# Nanobody mutations against an Endozoicomonas YceI family protein

The target was a YceI family protein from an unclassified Endozoicomonas, and the sequence used may represent a single domain. The site consisted of a short helix, its adjoining loops and the strands on either side. The binder was a nanobody (VHH) of 117 residues. Nothing was measured experimentally; all structures and binding effects were computational predictions.

Target sequence: MRFQPAPINSKGKKMKKILLFLLVLTACGLSNAAQYELNRDISRVSFATVKLEYVIEPASISSLTGSINETGLLTLDIPISGIDTGIGIRNERLNKLFFQSDLFPSAKVSAQISKSLLALGTVVKQLTVPAKVTLYGQTQELEFPVNVVKCGDLLSVASTEPVIIRASQFGVPAKNLTELAKTVGQIPISETVPVNFSLVFSK

Starting nanobody: QLQLVESGGGLVQAGGSMRLSCAASGSISNYIMGWHRQAPGKQRELVAAIYLGDSNADDSVKGRFTISRDNTKNTVYLQMNSLKVEDTAVYYCARDKNSPSHYRTYWGQGTQVTVSS

The two are predicted to dock like this:
Amino acid sequence: MRFQPAPINSKGKKMKKILLFLLVLTACGLSNAAQYELNRDISRVSFATVKLEYVIEPASISSLTGSINETGLLTLDIPISGIDTGIGIRNERLNKLFFQSDLFPSAKVSAQISKSLLALGTVVKQLTVPAKVTLYGQTQELEFPVNVVKCGDLLSVASTEPVIIRASQFGVPAKNLTELAKTVGQIPISETVPVNFSLVFSK
Amino acid sequence: QLQLVESGGGLVQAGGSMRLSCAASGSISNYIMGWHRQAPGKQRELVAAIYLGDSNADDSVKGRFTISRDNTKNTVYLQMNSLKVEDTAVYYCARDKNSPSHYRTYWGQGTQVTVSS
């Protein structure tokens, strides 16, 4: 998957830094109570934007939420409003112009975690996790190479390599990138970004 | 293509013991291995899992069933003691989808265990 968030900027950039009833209607009721909850204070999605074909600008999303239920279904809600590029106006432009977060406030992830893995007290393993990712209202299946570390009540899942995301793969219109580029003098901005993450769950 | 072949099932009286074996055609040493069972009309459920030096069993069978493995023989075992009629099911060996190169669980063909009263 390829993702091209905002551009942006430039010279000055520097840095302090840079989404109830529906579940019932979908027949996925609350009967699947959470076994693990994501620790949102230390869990993070990281990415980078690319502008001028070679200027790479790191960004992150924090304050995501998630859980793993008793059947092993992992779900994440990743608010687009949580984007942090270190530059407030860039964050606003990414939300409003590129992601249109008023319409699509969050990215969502779901993946099935094996019951065997969850039953063990200690796991240290590298694996690839297939997951459904919904961004901009469209869902794609992607594969995520990760290290999994489980110790007692703690479960850590961290990427071992970036996953490359292209925004058009999720139906983000080219005009959104064009509108974003207009705010910074029509410089080239890549729709393709590397994405990493570190997730910590606890019982 | 990995193959898992279960053996050791059959008919046993309640209170009895039985040992299931699962022979793998490839390595099991760095994989989470498990036994699952499916009783008639029910969903398949995890019975026990083993990974390296750690193992666990479902609460319904804890203390009665023990999973073990022999990595040199690529074989996983399920020792079942104090069998009850409700343990009657088809038992499946599984190698879990926790490998960098494999995205699916591999299942054996299953072996029937029938516990008579």
């Amino acid at each position: 998957m390829r993702f091209q968030p905002a551009p942006i900027n430039s010279k000055g950039k520097k840095m302090k830094k840079i989404l109830l009833f529906l579940l019932v209607l979908t027949a996925c009721g609350l009967s699947n109570a959470a076994q693990y909850e994501l620790n949102r204070d230390i869990s993070r999605v990281s990415f980078a934007t690319v502008k001028l074909e070679y200027v790479i600008e790191p960004a992150s999303i924090s304050s995501l939420t998630g859980s793993i239920n008793e059947t092993g279904l992992l779900t994440l809600d990743i608010p687009i409003s949580g984007i942090d590029t270190g530059i407030g106006i860039r964050n606003e432009r990414l939300n409003k112009l590129f992601f249109q977060s008023d319409l699509f406030p969050s990215a969502k992830v779901s993946a099935q975690i094996s019951k065997s893995l969850l039953a063990l007290g200690t796991v240290v393993k590298q694996l690839t996790v297939p997951a459904k990712v919904t961004l901009y209202g469209q869902t794609q299946e992607l594969e995520f190479p990760v290290n999994v570390v489980k110790c007692g009540d703690l479960l850590s899942v961290a990427s071992t390599e970036p996953v490359i995301i292209r925004a058009s793969q999720f139906g983000v219109p080219a005009k959104n990138l064009t509108e974003l580029a207009k705010t910074v003098g029509q410089i080239p901005i890549s729709e393709t970004v590397p994405v990493n993450f570190s997730l910590v769950f606890s019982k | 293509q990995l193959q898992l072949v279960e053996s050791g099932g059959g008919l046993v009286q309640a209170g009895g013991s039985m040992r299931l074996s699962c022979a793998a055609s490839g390595s099991i040493s760095n994989y989470i291995m498990g036994w699952h069972r499916q009783a008639p009309g029910k969903q398949r459920e995890l019975v026990a899992a083993i990974y390296l030096g750690d193992s666990n069993a479902d609460d319904s069978v804890k203390g009665r069933f023990t999973i073990s493995r022999d990595n040199t023989k690529n074989t996983v075992y399920l020792q079942m003691n104090s069998l009850k009629v409700e343990d009657t099911a088809v038992y499946y060996c599984a190698r879990d989808k926790n490998s960098p190169s494999h995205y699916r669980t591999y299942w054996g063909q299953g072996t029937q265990v029938t516990v008579s009263s």

Numbering runs sequentially along each chain and follows no antibody scheme. Every mutation was made in the binder and compared with the current lead, meaning the best design up to that point.

## Trial 1: p.Ile32Val

Binder Ile32, in CDR1, rested against target Ser116, Leu117 and Leu120, in and just after the helix. Shortening it to valine gave a large predicted loss, so the starting design remained the current lead.

The variant could not be placed reliably on the target. Valine is only one carbon smaller, which suggested that this patch needed the full reach of isoleucine.

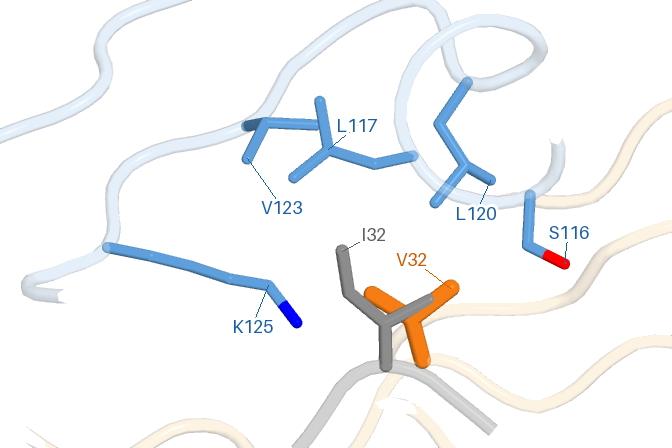
The p.Ile32Val site, with the old side chain in gray, the new one in orange, and target Ser116, Leu117, Leu120, Val123 and Lys125 in blue. Dashes in these pictures mark polar contacts in a single prediction; the text follows the consensus of the predictions, so the two can differ.

## Trial 2: p.Pro100Leu

In CDR3, Pro100 lay against target Gln126, and its backbone hydrogen-bonded to Thr128. Leucine left predicted binding essentially unchanged and was not kept.

Leu100 only grazed target Thr128. Binder His102 gained a hydrogen bond to target Glu143, while the backbone of binder Asn98 lost its bond to target Lys125. These changes may have offset each other.

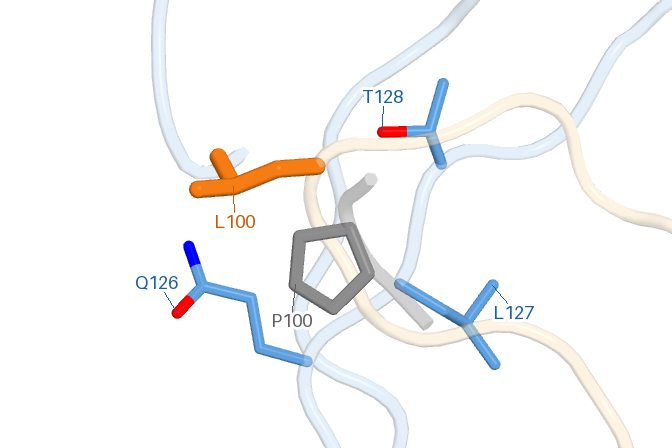
Close-up of p.Pro100Leu with target Gln126, Leu127 and Thr128.

## Trial 3: p.Ala49Asp

Ala49 of CDR2 sat against target Ser116 and Leu120. A large predicted loss followed its replacement with aspartate, and alanine stayed.

No dependable model of the complex emerged. Aspartate probably brought too much bulk and charge to a tight, partly nonpolar spot. Burying a carboxylate is costly unless other partners replace the water it sheds.

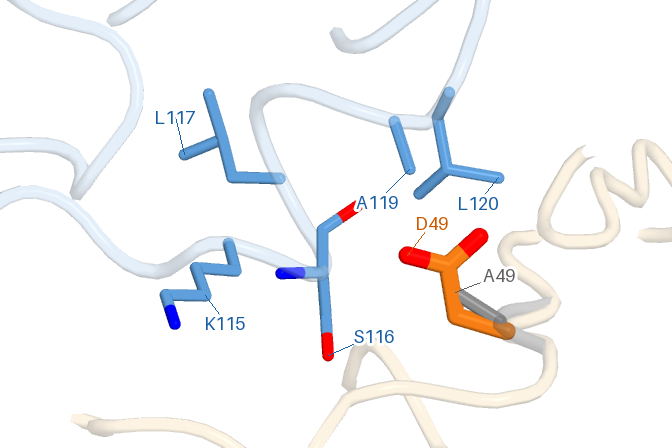
The p.Ala49Asp variant laid onto the earlier design's pose, with target Lys115, Ser116, Leu117, Ala119 and Leu120.

## Trial 4: p.His102Pro

His102, in CDR3, had no consistent contact with the target. Proline here produced a large predicted gain, and this variant became the current lead.

Pro102 had no steady partner either, but the interface rearranged. Binder Ile32 now touched target Lys125, and binder Ser99 met target Leu127. Binder Asn98 traded its packing and backbone bond with Lys125 for a side-chain hydrogen bond, and binder Pro100 left target Gln126. Proline restricts backbone rotation, so it may have favored a loop shape that suited the site.

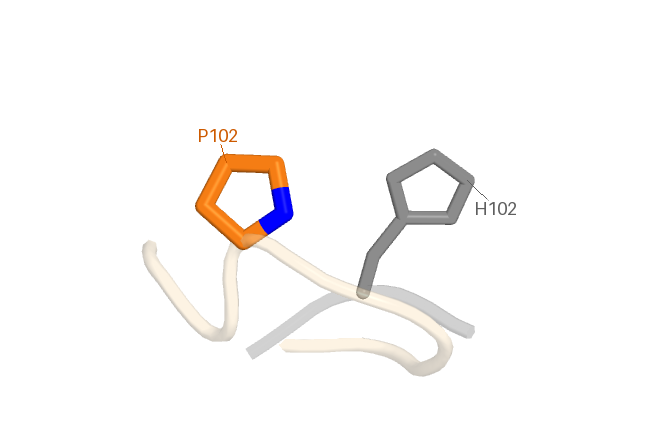
Close-up of p.His102Pro, with no target residue near enough to draw.

## Trial 5: p.Ser99Asn

CDR3 residue Ser99 touched target Leu127 and hydrogen-bonded to the backbone of Thr128. The change to asparagine came out as a predicted loss and was dropped.

Asn99 kept those interactions, reached target Gln126 and added a bond to the Thr128 side chain. Among other shifts, binder Asp96 switched from target Ser114 to Lys125, and binder Tyr103 left target Val129 and Pro130. The richer local contacts did not explain the result, though a larger residue may have strained the loop.

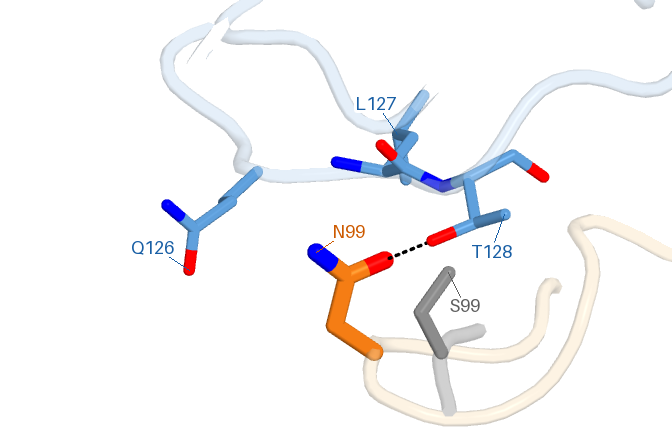
The p.Ser99Asn mutation beside target Gln126, Leu127 and Thr128.

## Trial 6: p.Ser99Thr

The same serine, with its contacts to target Leu127 and Thr128, was next changed to threonine. This too was a predicted loss, leaving the current lead in place.

Thr99 lay against target Gln126 and Leu127 but lacked the bond to the Thr128 backbone. Binder Tyr103 left target Pro130 and picked up Ile113 and Ser114. Since asparagine had kept the backbone bond and still lost ground, extra bulk was the likelier common cause.

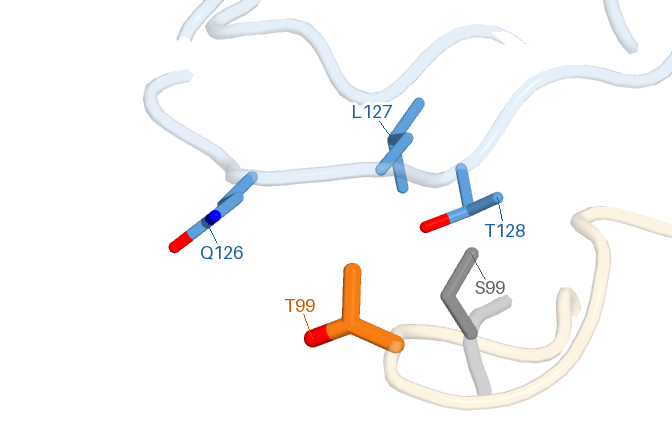
View of p.Ser99Thr with target Gln126, Leu127 and Thr128.

## Trial 7: p.Arg104Tyr

Arg104, further along CDR3, made no lasting contact with the target. Tyrosine brought a predicted gain and joined Pro102 in the current lead.

Tyr104 also lacked a steady partner at this stage. Binder Asp96 exchanged its hydrogen bond to target Ser114 for a salt bridge with Lys125, and binder Tyr103 lost target Val129 and Pro130. The same shifts had accompanied a predicted loss in trial 5, so they could not be the whole explanation. Removing a positive charge or altering the loop's preferred shape may have contributed.

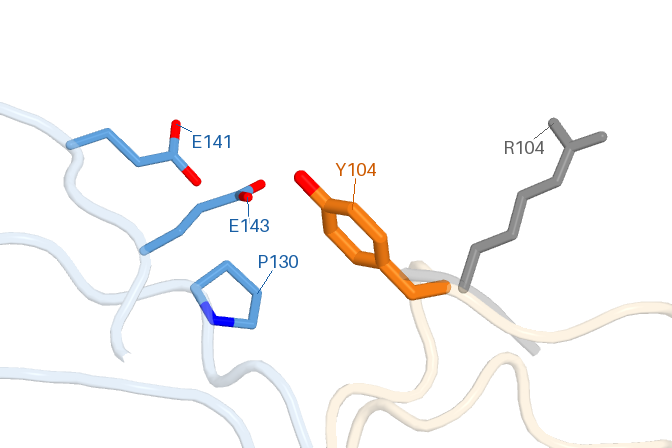
Close-up of p.Arg104Tyr with target Pro130, Glu141 and Glu143.

## Trial 8: p.Asn30Gln

Asn30 in CDR1 hydrogen-bonded to target Lys125 through its backbone. Lengthening it to glutamine caused a large predicted loss, and the mutation was discarded.

Gln30 made the same bond, so the contacts offered no explanation. Asparagine adopts some turn conformations more readily than glutamine, which might have mattered for the shape of CDR1.

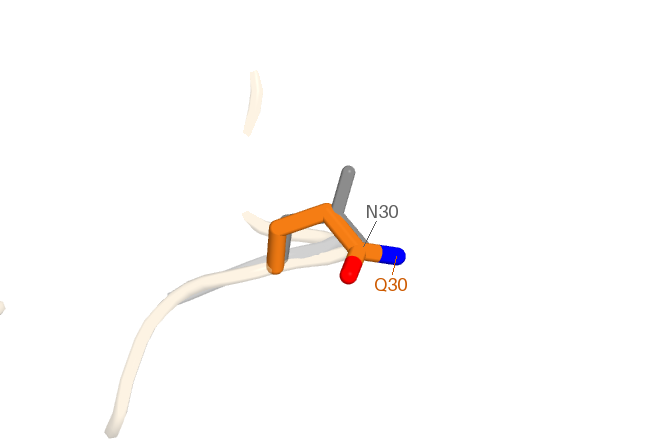
The p.Asn30Gln site, where no target residue is close enough to be shown.

## Trial 9: p.Pro102Tyr

Binder Pro102, still without a regular target partner, was replaced with tyrosine. The result was a large predicted loss, so proline was retained.

Tyr102 did reach target Ser114 and Leu127, and binder Tyr103 regained target Pro130. However, binder Ser99 lost its bond to the target Thr128 backbone. Both histidine and tyrosine ranked well below proline, consistent with loop geometry mattering more here than direct contact.

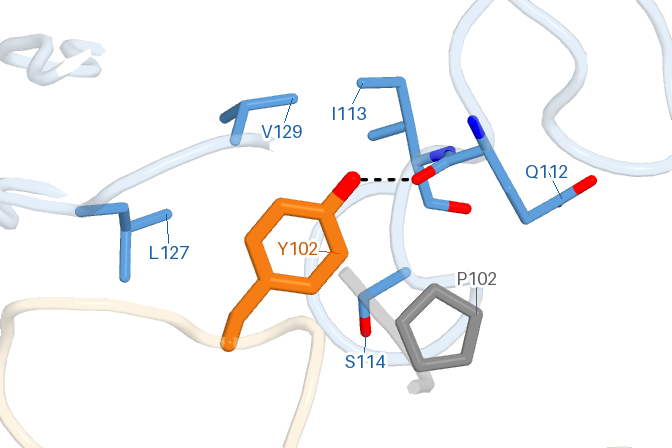
View of p.Pro102Tyr, with the old binder laid onto the new pose beside target Gln112, Ile113, Ser114, Leu127 and Val129.

## Trial 10: p.Asn56Gly

In CDR2, the Asn56 side chain hydrogen-bonded to the backbone of target Ala119. Removing that side chain yielded a predicted gain, and Gly56 was carried forward with Pro102 and Tyr104.

Gly56 only brushed target Ala119 and Leu120. Binder Pro102 now met target Ile113, while binder Asn98 lost its bond to target Lys125. Glycine may have relieved crowding or backbone strain. The original bond may also have been worth little, as is common where water can compete.

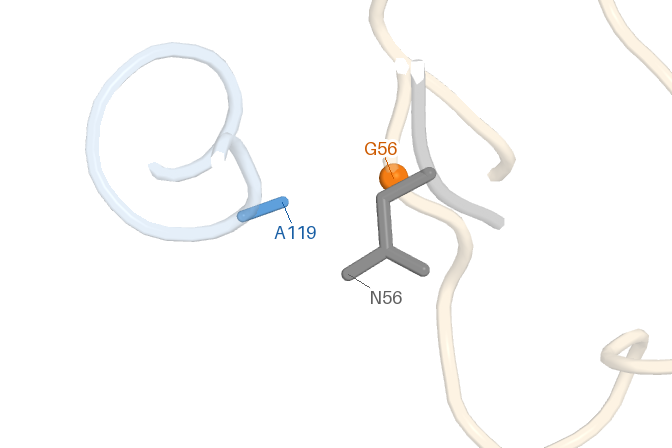
The p.Asn56Gly mutation next to target Ala119.

## Trial 11: p.Asp54Arg

Asp54 of CDR2 hydrogen-bonded to the backbone of target Gly121 and Thr122 and also leaned on Thr122. With arginine the predicted loss was large, and the current lead stood.

The binder shifted on the target, leaving Arg54 in only faint contact with target Leu120 and Thr122. A short carboxylate is well suited to accepting bonds from backbone NH groups in a loop. Arginine, a long and positively charged donor, presumably could not take over that role.

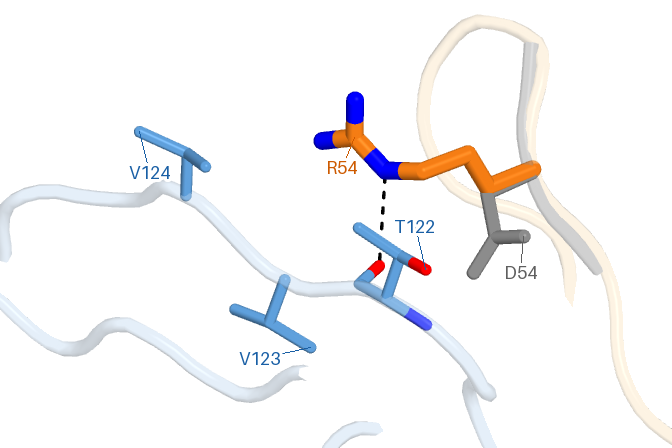
Close-up of p.Asp54Arg, with the old binder laid onto the new pose near target Thr122, Val123 and Val124.

## Trial 12: p.Ile50Leu

Ile50, also in CDR2, had only a glancing contact with target Leu120. Swapping it for leucine made no appreciable difference to the prediction, and isoleucine was kept.

Leu50 touched the same residue just as lightly. A position so marginal to the interface could apparently accept either hydrophobic isomer.

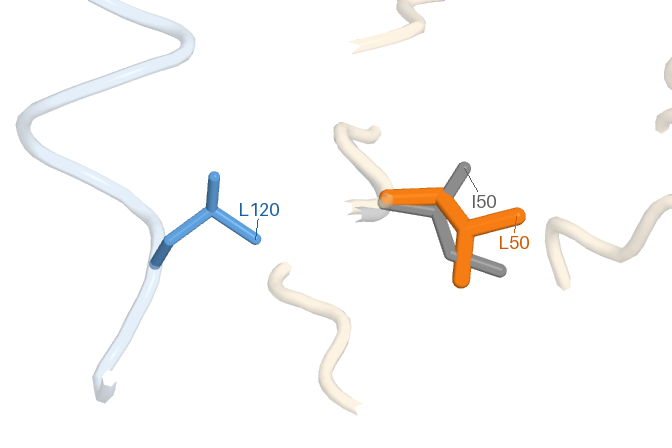
The p.Ile50Leu site with target Leu120.

## Trial 13: p.Pro100His

By now binder Pro100 nestled against target Ile113, Leu127 and Val129 and shared a backbone-to-backbone hydrogen bond with Ser114. Histidine led to a large predicted loss and was not adopted.

His100 instead bonded to target Thr128 through its backbone, while binder Tyr103 moved onto target Ile113, Ser114 and Val129. Binder Ile32 lost target Ser116 and Leu117, and binder Asn98 lost its backbone bond to Thr128. Leucine had been tolerated in trial 2, when Pro100 had different neighbors. Proline may have become more important since then, although the different substitutions left that uncertain.

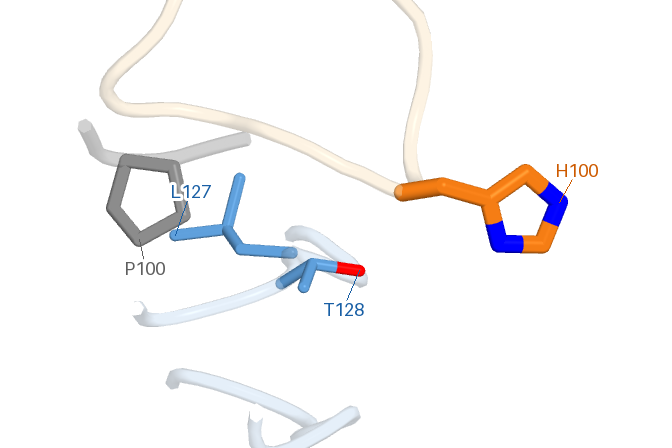
View of p.Pro100His, with the old binder laid onto the new pose by target Leu127 and Thr128.

## Trial 14: p.Ile32Val

The mutation from trial 1 was repeated in the current lead, where Ile32 contacted target Ser116, Leu117 and Leu120. It again registered a predicted loss, less severe than before, and isoleucine stayed.

This time the complex could be modelled. Val32 kept target Ser116 and Leu120 but no longer reached Leu117, supporting the idea that the longer side chain filled this patch better.

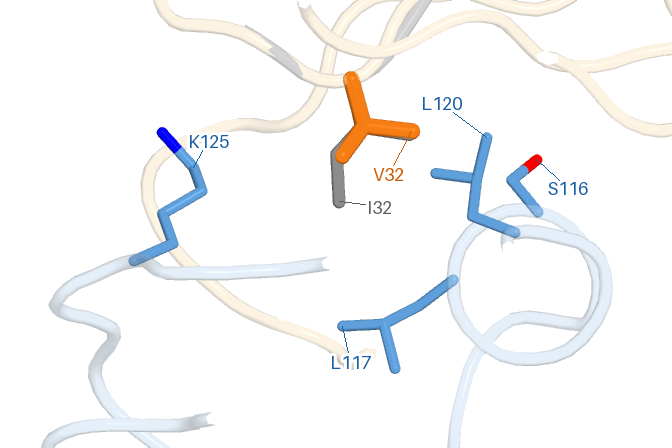
Close-up of p.Ile32Val with target Ser116, Leu117, Leu120 and Lys125.

## Trial 15: p.Tyr51Asn

Tyr51 in CDR2 stretched across target Leu120, Val123, Val124 and Lys125 and hydrogen-bonded to the Val124 backbone. Asparagine showed a predicted loss and was set aside.

Asn51 retained only the contact with target Leu120. The small amide likely lacked both the ring's nonpolar surface and the length needed to bond with the strand.

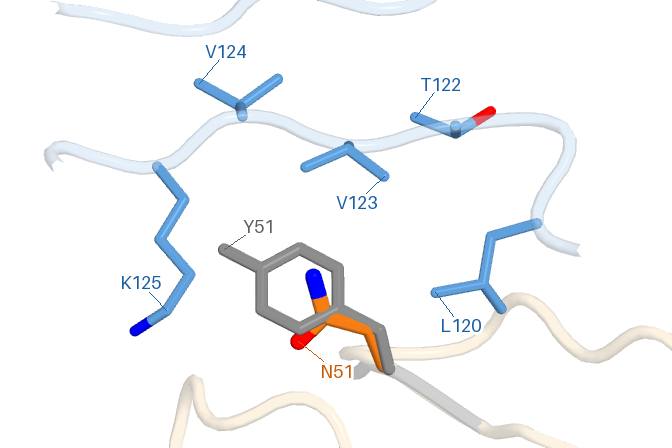
The p.Tyr51Asn mutation among target Leu120, Thr122, Val123, Val124 and Lys125.

## Trial 16: p.Asn98Val

The backbone of CDR3 residue Asn98 was hydrogen-bonded to that of target Thr128. Introducing valine resulted in a large predicted loss, so the current lead was unchanged.

Val98 settled against target Lys125 and Leu127 in a shifted pose. The salt bridge from binder Asp96 to Lys125 disappeared, as did the bonds from binder Ser99 to target Thr128 and from binder Pro100 to target Ser114. Valine branches close to the backbone and may have disfavored the loop conformation that supported these interactions.

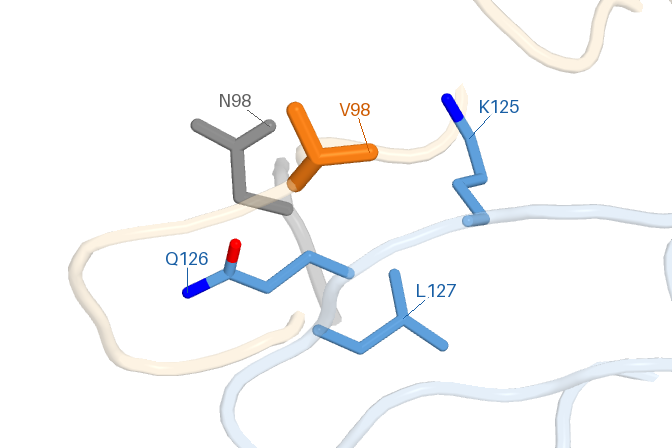
View of p.Asn98Val with target Lys125, Gln126 and Leu127.

## The final design and what the predictions favor

The best design of the series was p.Asn56Gly + p.His102Pro + p.Arg104Tyr. It showed a large predicted gain over the start, and its interface was modelled with confidence.

Final nanobody: QLQLVESGGGLVQAGGSMRLSCAASGSISNYIMGWHRQAPGKQRELVAAIYLGDSGADDSVKGRFTISRDNTKNTVYLQMNSLKVEDTAVYYCARDKNSPSPYYTYWGQGTQVTVSS

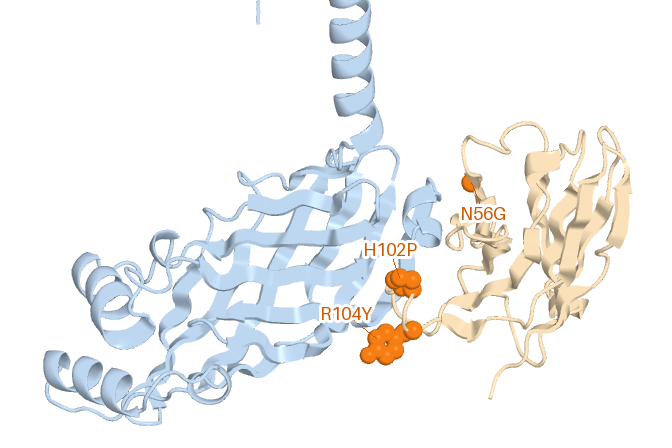
The whole final complex, with the target in pale blue, the binder in pale orange and the side chains that differ from the start as orange spheres.

Around target Ser116, Leu117 and Leu120, the predictions favored closely fitting nonpolar side chains: isoleucine at binder position 32 and a small, uncharged alanine at 49. The following loop and strand suited binder Asp54, which bonded to the target backbone, and Tyr51, which combined a backbone contact with broad packing. Glycine was preferred at binder position 56 and asparagine at 30, for reasons the contacts did not settle.

In CDR3, the predictions appeared to favor a particular loop shape. Binder Asp96 paired with target Lys125, binder Asn98 and Ser99 held the target Thr128 backbone, and binder Pro100 covered target Ile113, Leu127 and Val129. Pro102 and Tyr104 had no steady contacts when introduced, but in the final model the proline lay against target Gln112, Ile113 and Ser114, and the tyrosine against Pro130.

The predictions argued against shortening binder residues 32 or 51, lengthening 30, placing a negative charge at 49 or reversing the charge at 54. They also disfavored valine at 98, a larger residue at 99, and aromatic replacements for the prolines at 100 and 102, even where these made new contacts.